# Fitting a minibinder to a hemerythrin-like protein

How does a small protein cover greasy side chains when charged ones lie all around them? Burying a nonpolar surface is favorable, but taking water from a charge without offering it a partner is costly. Our target, a hemerythrin-like domain-containing protein from Hyphomicrobiales, poses this problem across its helices and loops. The binder meets it with two helices and a connecting loop. All structures and binding effects here are computed predictions, not measurements.

Target sequence: MANPAERQSQAQYAHREKLQLCDALEKIADALPNVDRLKCLGTANAIVPLLRNIHQYEETIIFPAYEAATGGNANLASTRRLRAEHVEDECFAGEVTEILLAVGHGETVENAEAVGFMLRGFFESMRRHIAFEREHVLPAIGIVDQGVI

Starting binder: SERERRLLRFIRDRLDPLDKLTERFLDIVRKNGGGVSFVGGSDPKDDMRIVVRVFAIQARQIVQDIRDSIDHFLRN

In silico complex, binder last:
Amino acid sequence: MANPAERQSQAQYAHREKLQLCDALEKIADALPNVDRLKCLGTANAIVPLLRNIHQYEETIIFPAYEAATGGNANLASTRRLRAEHVEDECFAGEVTEILLAVGHGETVENAEAVGFMLRGFFESMRRHIAFEREHVLPAIGIVDQGVI
Amino acid sequence: SERERRLLRFIRDRLDPLDKLTERFLDIVRKNGGGVSFVGGSDPKDDMRIVVRVFAIQARQIVQDIRDSIDHFLRN
């Protein structure tokens, strides 16, 4: 197992990286139909690798520690939900990537409002997921929410 | 109690985003009838199915978040 200080640093870094991705996606959604195409392509290519790495870390290190700290089965339903959200978000990430690649390559945005709704659904799901982990998961394993570092 | 007030604020703070999500969803559906095309060449029916799925997933997640937070409160 990673030591407690290393675990705290890595968990907070993972959340920061996902939130930075959410901020980048929000800027793209706000700019529709006219995006910075280079930033759009860069963001599109970063989504899936980032999510897979972070979700693997959380599922192998954070969630088991949470389950152990909270008496096992008492919180099993919460980690089942969080694991299911990881699967859904990774599936959704593929769809978002395809759309952002098309937009970044100059394809016409036919319905900016609907594309924005899809993007916001994606990054708001990630923000809500992180907020739940910060409120309930990280405190249970001794990771400080405020004053990251 | 202060603990109860924190839970009520959390619930309130989740309901506002749900209301806004519903308003935006209904606007898209109303304006686009049988389909919406995201980008040139995309299938309007497939893209409308994504819009419907986004609403359903997000709404379900907000409800689950509220329910799980209530469960955490009640276990103490």

Each design is built on and compared with the reference, the best design so far. Residues belong to the binder unless assigned to the target.

## Design 1

Problem: What follows from aspartate in place of Val36 and glutamine in place of Ser37, both in the loop?

Solution: The design is inferior by the score. Val36 rests against target Asn111 and Ser37 against target Glu110, whereas neither new residue finds a lasting partner. Either replacement could be responsible.

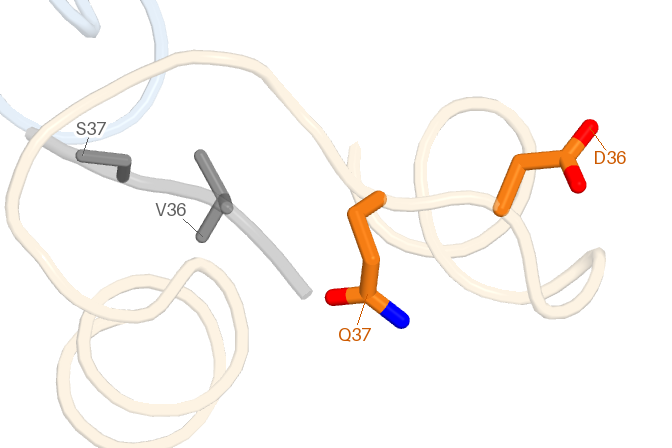
Aspartate in place of Val36 and glutamine in place of Ser37, with the old binder overlaid on the new pose; old side chains are gray, new ones orange and target residues blue, though none is near enough here. Each close-up shows one of several predicted models, with close polar atoms joined by dashes; the discussion ignores those that don't recur across predictions.

## Design 2

Problem: How about valine in place of Ile28, in helix 1, with threonine in place of Val36?

Solution: By the score, this pair is inferior. Val28 still meets target Ala114 and Phe117, but Thr36 trades target Asn111 for the adjacent Glu110, and Phe38 leaves target Ile99. A less well seated loop may be the cost.

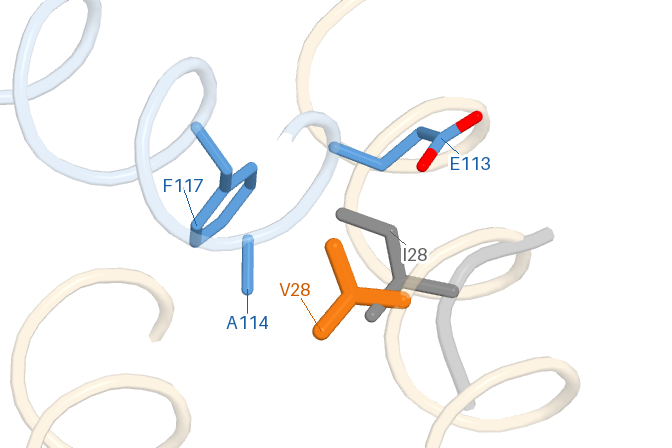
Valine in place of Ile28, beside target Glu113, Ala114 and Phe117.

## Design 3

Problem: What does glutamate in place of the loop's Val39 do?

Solution: It makes the design far inferior. Valine lies against target Ile99; glutamate holds no steady contact, and the binder shifts. A carboxylate probably suits this nonpolar spot poorly.

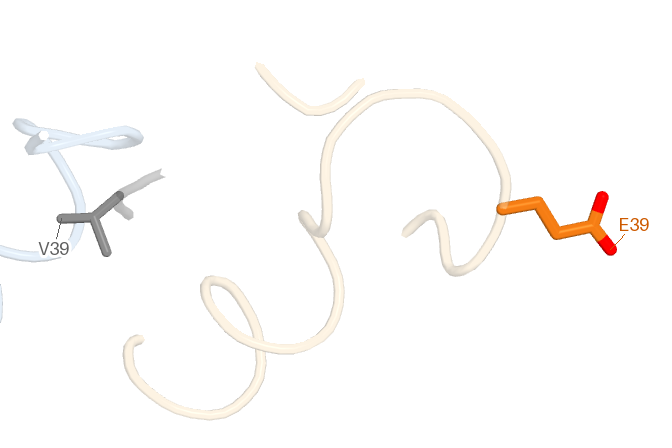
Glutamate in place of Val39, with the old binder overlaid on the new pose.

## Design 4

Problem: What comes of serine in place of Gly40, in the loop, and aspartate in place of His72, in helix 2?

Solution: The result is superior by the score and becomes the reference. Ser40 keeps the backbone hydrogen bond to target Thr108 and adds a bond to target Glu110. Asp72 hydrogen-bonds to target His136, where histidine has no regular partner. Either addition could explain the gain.

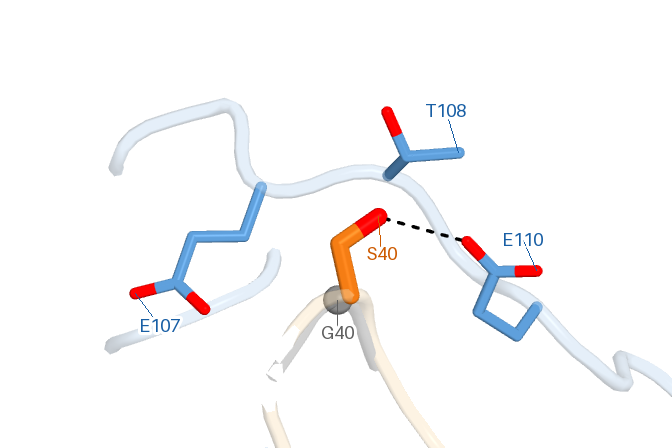
Serine in place of Gly40, near target Glu107, Thr108 and Glu110.

## Design 5

Problem: How does helix 2 take phenylalanine in place of Gln58 and leucine in place of Asp65?

Solution: The score rates this design inferior. Gln58 hydrogen-bonds to target Gly121 and Arg128, and Asp65 forms a salt bridge with target Arg81. Both replacements simply lean on target Arg128, apparently a poor exchange for those polar bonds.

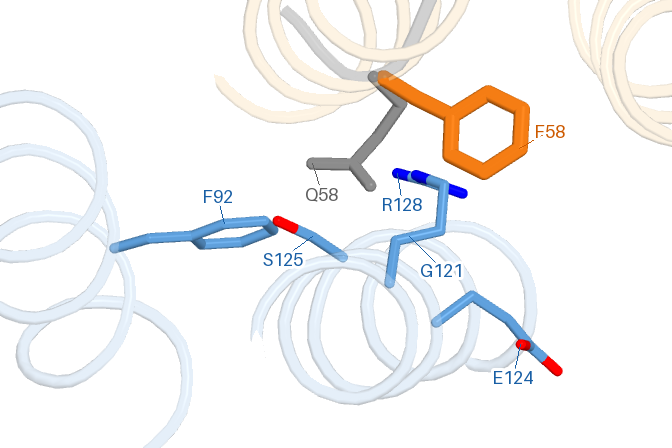
Phenylalanine in place of Gln58, among target Phe92, Gly121 and Arg128.

## Design 6

Problem: What happens with serine in place of Val36 alone?

Solution: Serine is inferior by the score. In the reference, valine nestles against target Asn111 and Ala114, while serine only grazes the asparagine. This suggests that valine's nonpolar bulk matters, consistent with the aspartate and threonine designs.

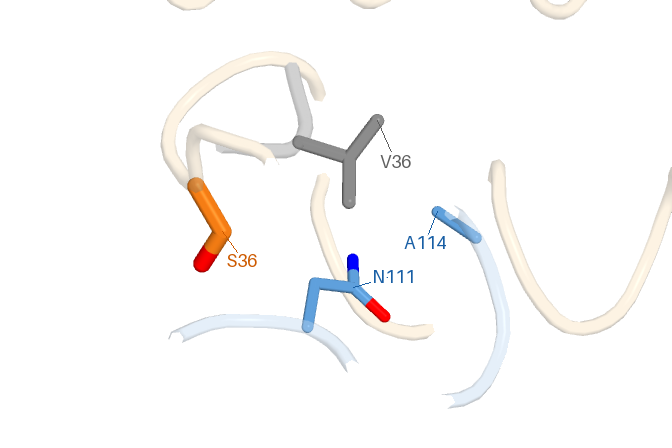
Serine in place of Val36, beside target Asn111 and Ala114.

## Design 7

Problem: What should we expect from leucine in place of Phe25 and aspartate in place of Val54, one on each helix?

Solution: This design is far inferior, and its placement on the target is uncertain. Both original residues touch target Phe117, and Val54 also meets target Phe92 and Met118. Burying a charge there is a plausible cause, though losing the aromatic ring may contribute.

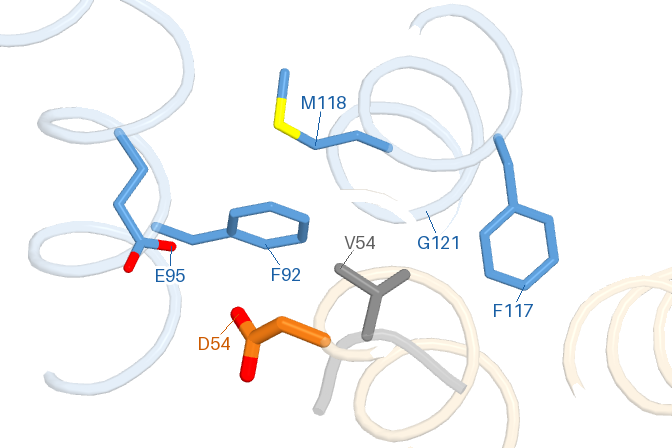
Aspartate in place of Val54, overlaid on the earlier pose near target Phe92, Phe117 and Met118.

## Design 8

Problem: How does leucine in place of Arg75, at the end of helix 2, compare?

Solution: The two are about level, so the reference stands. Arginine only brushes target Asn75 and leucine makes no persistent contact, so there seems little to lose.

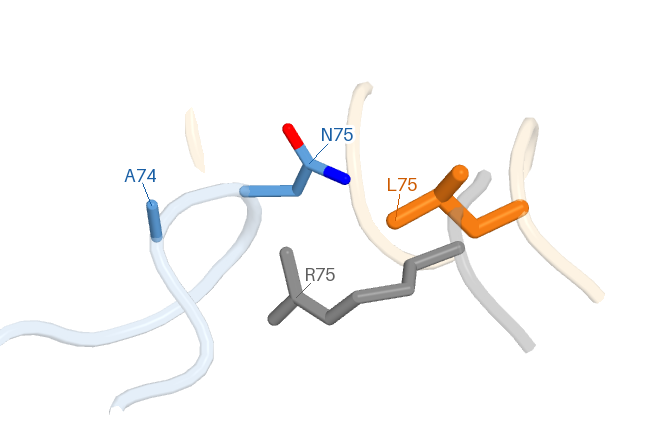
Leucine in place of Arg75, near target Ala74 and Asn75.

## Design 9

Problem: Take aspartate in place of Pro17, proline in place of Val36, lysine in place of Ser40 and aspartate in place of Gln64. What results?

Solution: Together they are inferior by the score. Position 17, in helix 1, stays unengaged. Pro36 keeps target Ala114 but loses target Asn111, Lys40 gives up the hydrogen bond to target Glu110, and Asp64, in helix 2, loses touch with target Arg81. We cannot single out one cause.

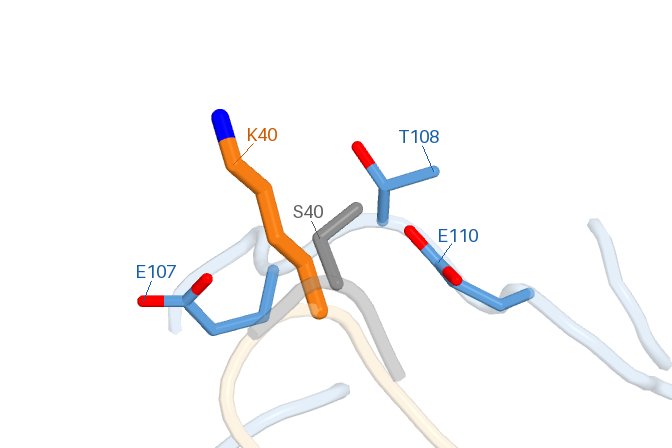
Lysine in place of Ser40, near target Thr108 and Glu110.

## Design 10

Problem: What about serine in place of Val54?

Solution: The score is about unchanged, and valine stays. Serine gives up packing against target Phe92 and Met118 but hydrogen-bonds to the target backbone at Phe117 and Gly121. Those bonds may compensate, and serine carries no charge to bury.

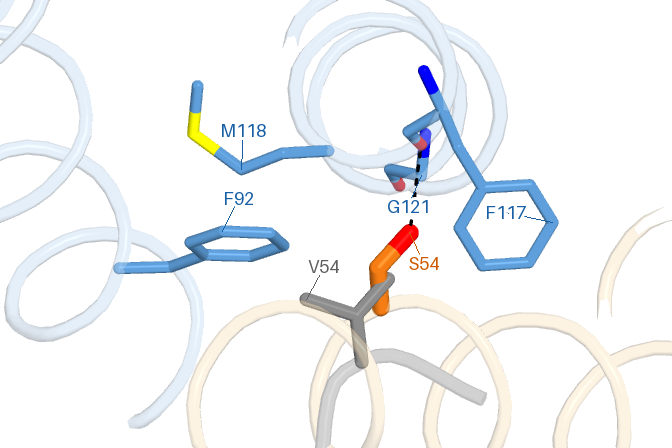
Serine in place of Val54, among target Phe92, Phe117, Met118 and Gly121.

## Design 11

Problem: What is the effect of arginine in place of Asp68, in helix 2?

Solution: By the score it is far inferior, and no reliable bound arrangement emerges. Asp68 forms a salt bridge with target Arg81 and lies against target Phe132. Reversing its charge likely turns attraction into repulsion.

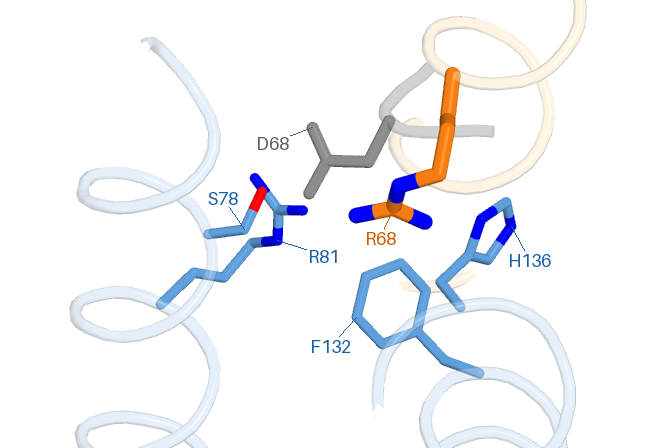
Arginine in place of Asp68, near target Arg81, Phe132 and His136.

## Design 12

Problem: Where does histidine in place of Gln61, midway along helix 2, leave us?

Solution: With a superior design, our new reference. Glutamine hydrogen-bonds to target Glu88, Ser125 and Arg128; histidine instead packs against the last two. Elsewhere, Gln58 gains a bond to target Ser125 and loses one to target Arg128. These trades do not clearly explain the gain.

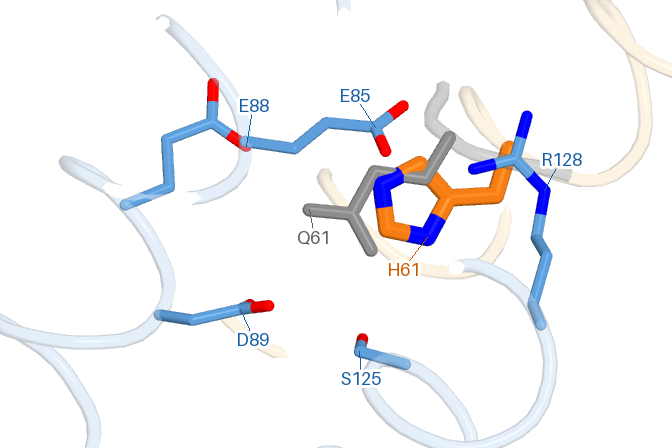
Histidine in place of Gln61, among target Glu88, Ser125 and Arg128.

## Design 13

Problem: Consider serine in place of Asp27, lysine in place of Ile50, glutamine in place of His61 and aspartate in place of Gln64. How do they fare?

Solution: The combination is superior by the score, and all four carry forward. In helix 1, Ser27 hydrogen-bonds to target Glu113, removing a close pairing of negative charges. In helix 2, Lys50 loses target Met118 but forms a salt bridge with target Glu98. Gln61 recovers its hydrogen bonds, and Asp64 trades a bond to target Arg128 for packing against target Arg81. Better charge matching may help, but no replacement earns the credit alone.

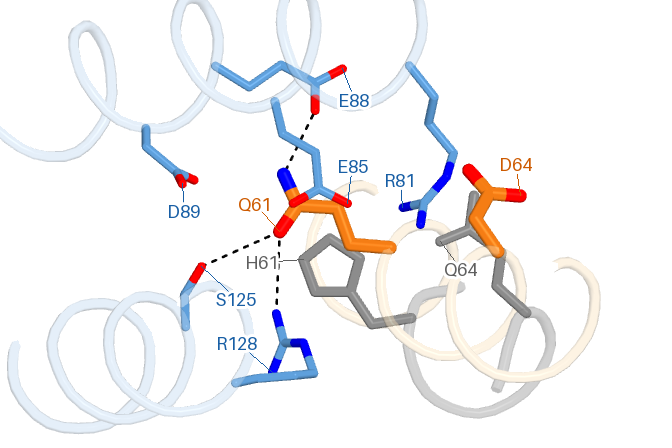
Glutamine in place of His61 and aspartate in place of Gln64, near target Arg81, Glu88, Ser125 and Arg128.

## Design 14

Problem: What follows from leucine in place of Arg24, arginine in place of Lys31, tyrosine in place of Asp64 and glutamine in place of Arg75?

Solution: This set is far inferior. In helix 1, Leu24 loses a salt bridge to target Glu124, while Arg31 preserves the one to target Glu113. Tyr64 still touches target Arg81, but without a complementary charge. Gln75 drops the contacts that arginine now makes with target Ala74 and Asn75. The losses may add up, though none obviously explains so large a fall.

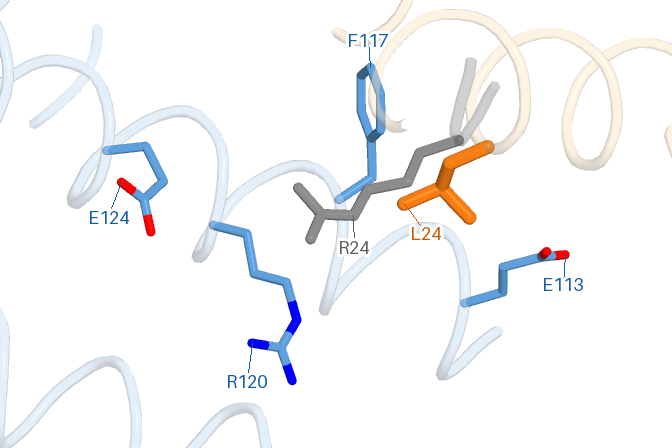
Leucine in place of Arg24, among target Glu113, Phe117, Arg120 and Glu124.

## Design 15

Problem: How does glutamate in place of Asp64 compare?

Solution: It roughly ties, so aspartate remains. Both acids lie against target Arg81. The longer one also approaches the like charge of target Glu85, with no evident net cost.

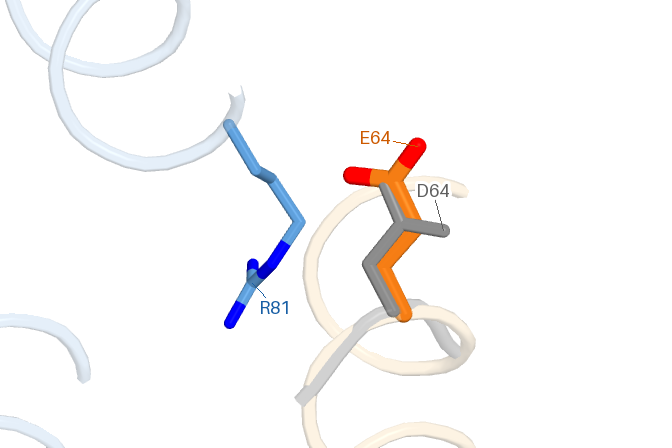
Glutamate in place of Asp64, beside target Arg81.

## Design 16

Problem: What comes of aspartate in place of Arg24 and lysine in place of Ser40?

Solution: The design is about even with the reference, which stays. Asp24 still touches target Phe117, and losing the bridge to target Glu124 may be offset by ending repulsion from target Arg120. Lys40 retains the backbone-to-backbone bond with target Thr108.

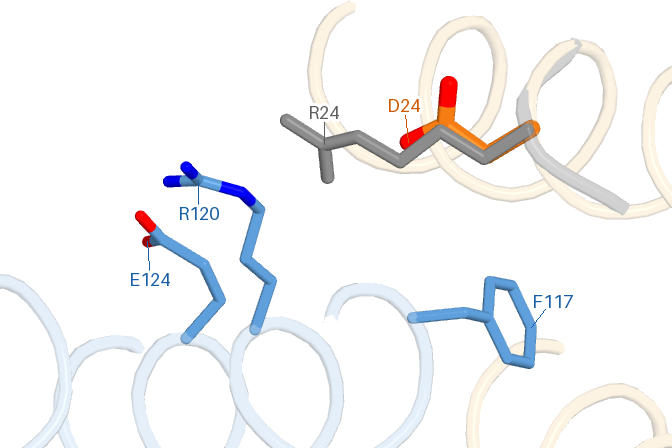
Aspartate in place of Arg24, near target Phe117, Arg120 and Glu124.

## Design 17

Problem: What happens with glutamate in place of Asn32, in helix 1, and threonine in place of Ser40?

Solution: The score hardly moves, and neither is kept. Glu32 preserves the hydrogen bond to target Asn111. Thr40 keeps the backbone pairing with target Thr108 while its side chain turns to bond with target Glu110, so both appear to be adequate substitutes.

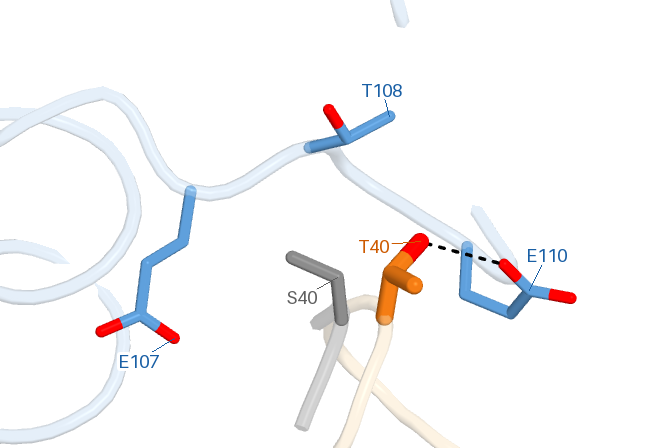
Threonine in place of Ser40, near target Glu107, Thr108 and Glu110.

## What this target wants

Design 13 is the best overall, far superior to the start by the score, and its interface is predicted with confidence. It differs from the start at Ser27, Ser40, Lys50, Asp64 and Asp72.

Final binder: SERERRLLRFIRDRLDPLDKLTERFLSIVRKNGGGVSFVSGSDPKDDMRKVVRVFAIQARQIVDDIRDSIDDFLRN

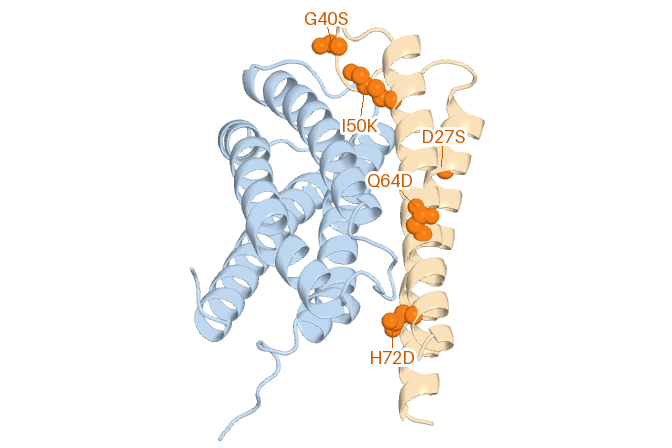
The final complex, with the target pale blue, the binder pale orange and side chains that differ from the start as orange spheres.

The predictions favor a largely nonpolar center, with Leu21, Phe25, Ile28, Val51 and Val54 around target Phe117, although position 54 also accepts serine. In the loop they favor valines at 36 and 39, flanking Phe38 as it covers target Ile99 and Met118. Position 40 bonds through its backbone and tolerates several side chains.

Around this center, the favored designs match polar partners: Asp68 with target Arg81 and, on evidence from combined replacements, Ser27 with target Glu113, Lys50 with target Glu98 and Asp72 with target His136. They also keep Gln58 and Asp65. At position 61, histidine is superior in the only direct comparison, although the best design carries glutamine.

For predicted binding, the clearest things to avoid are glutamate at 39, arginine at 68 and serine at 36, and probably aspartate at 54.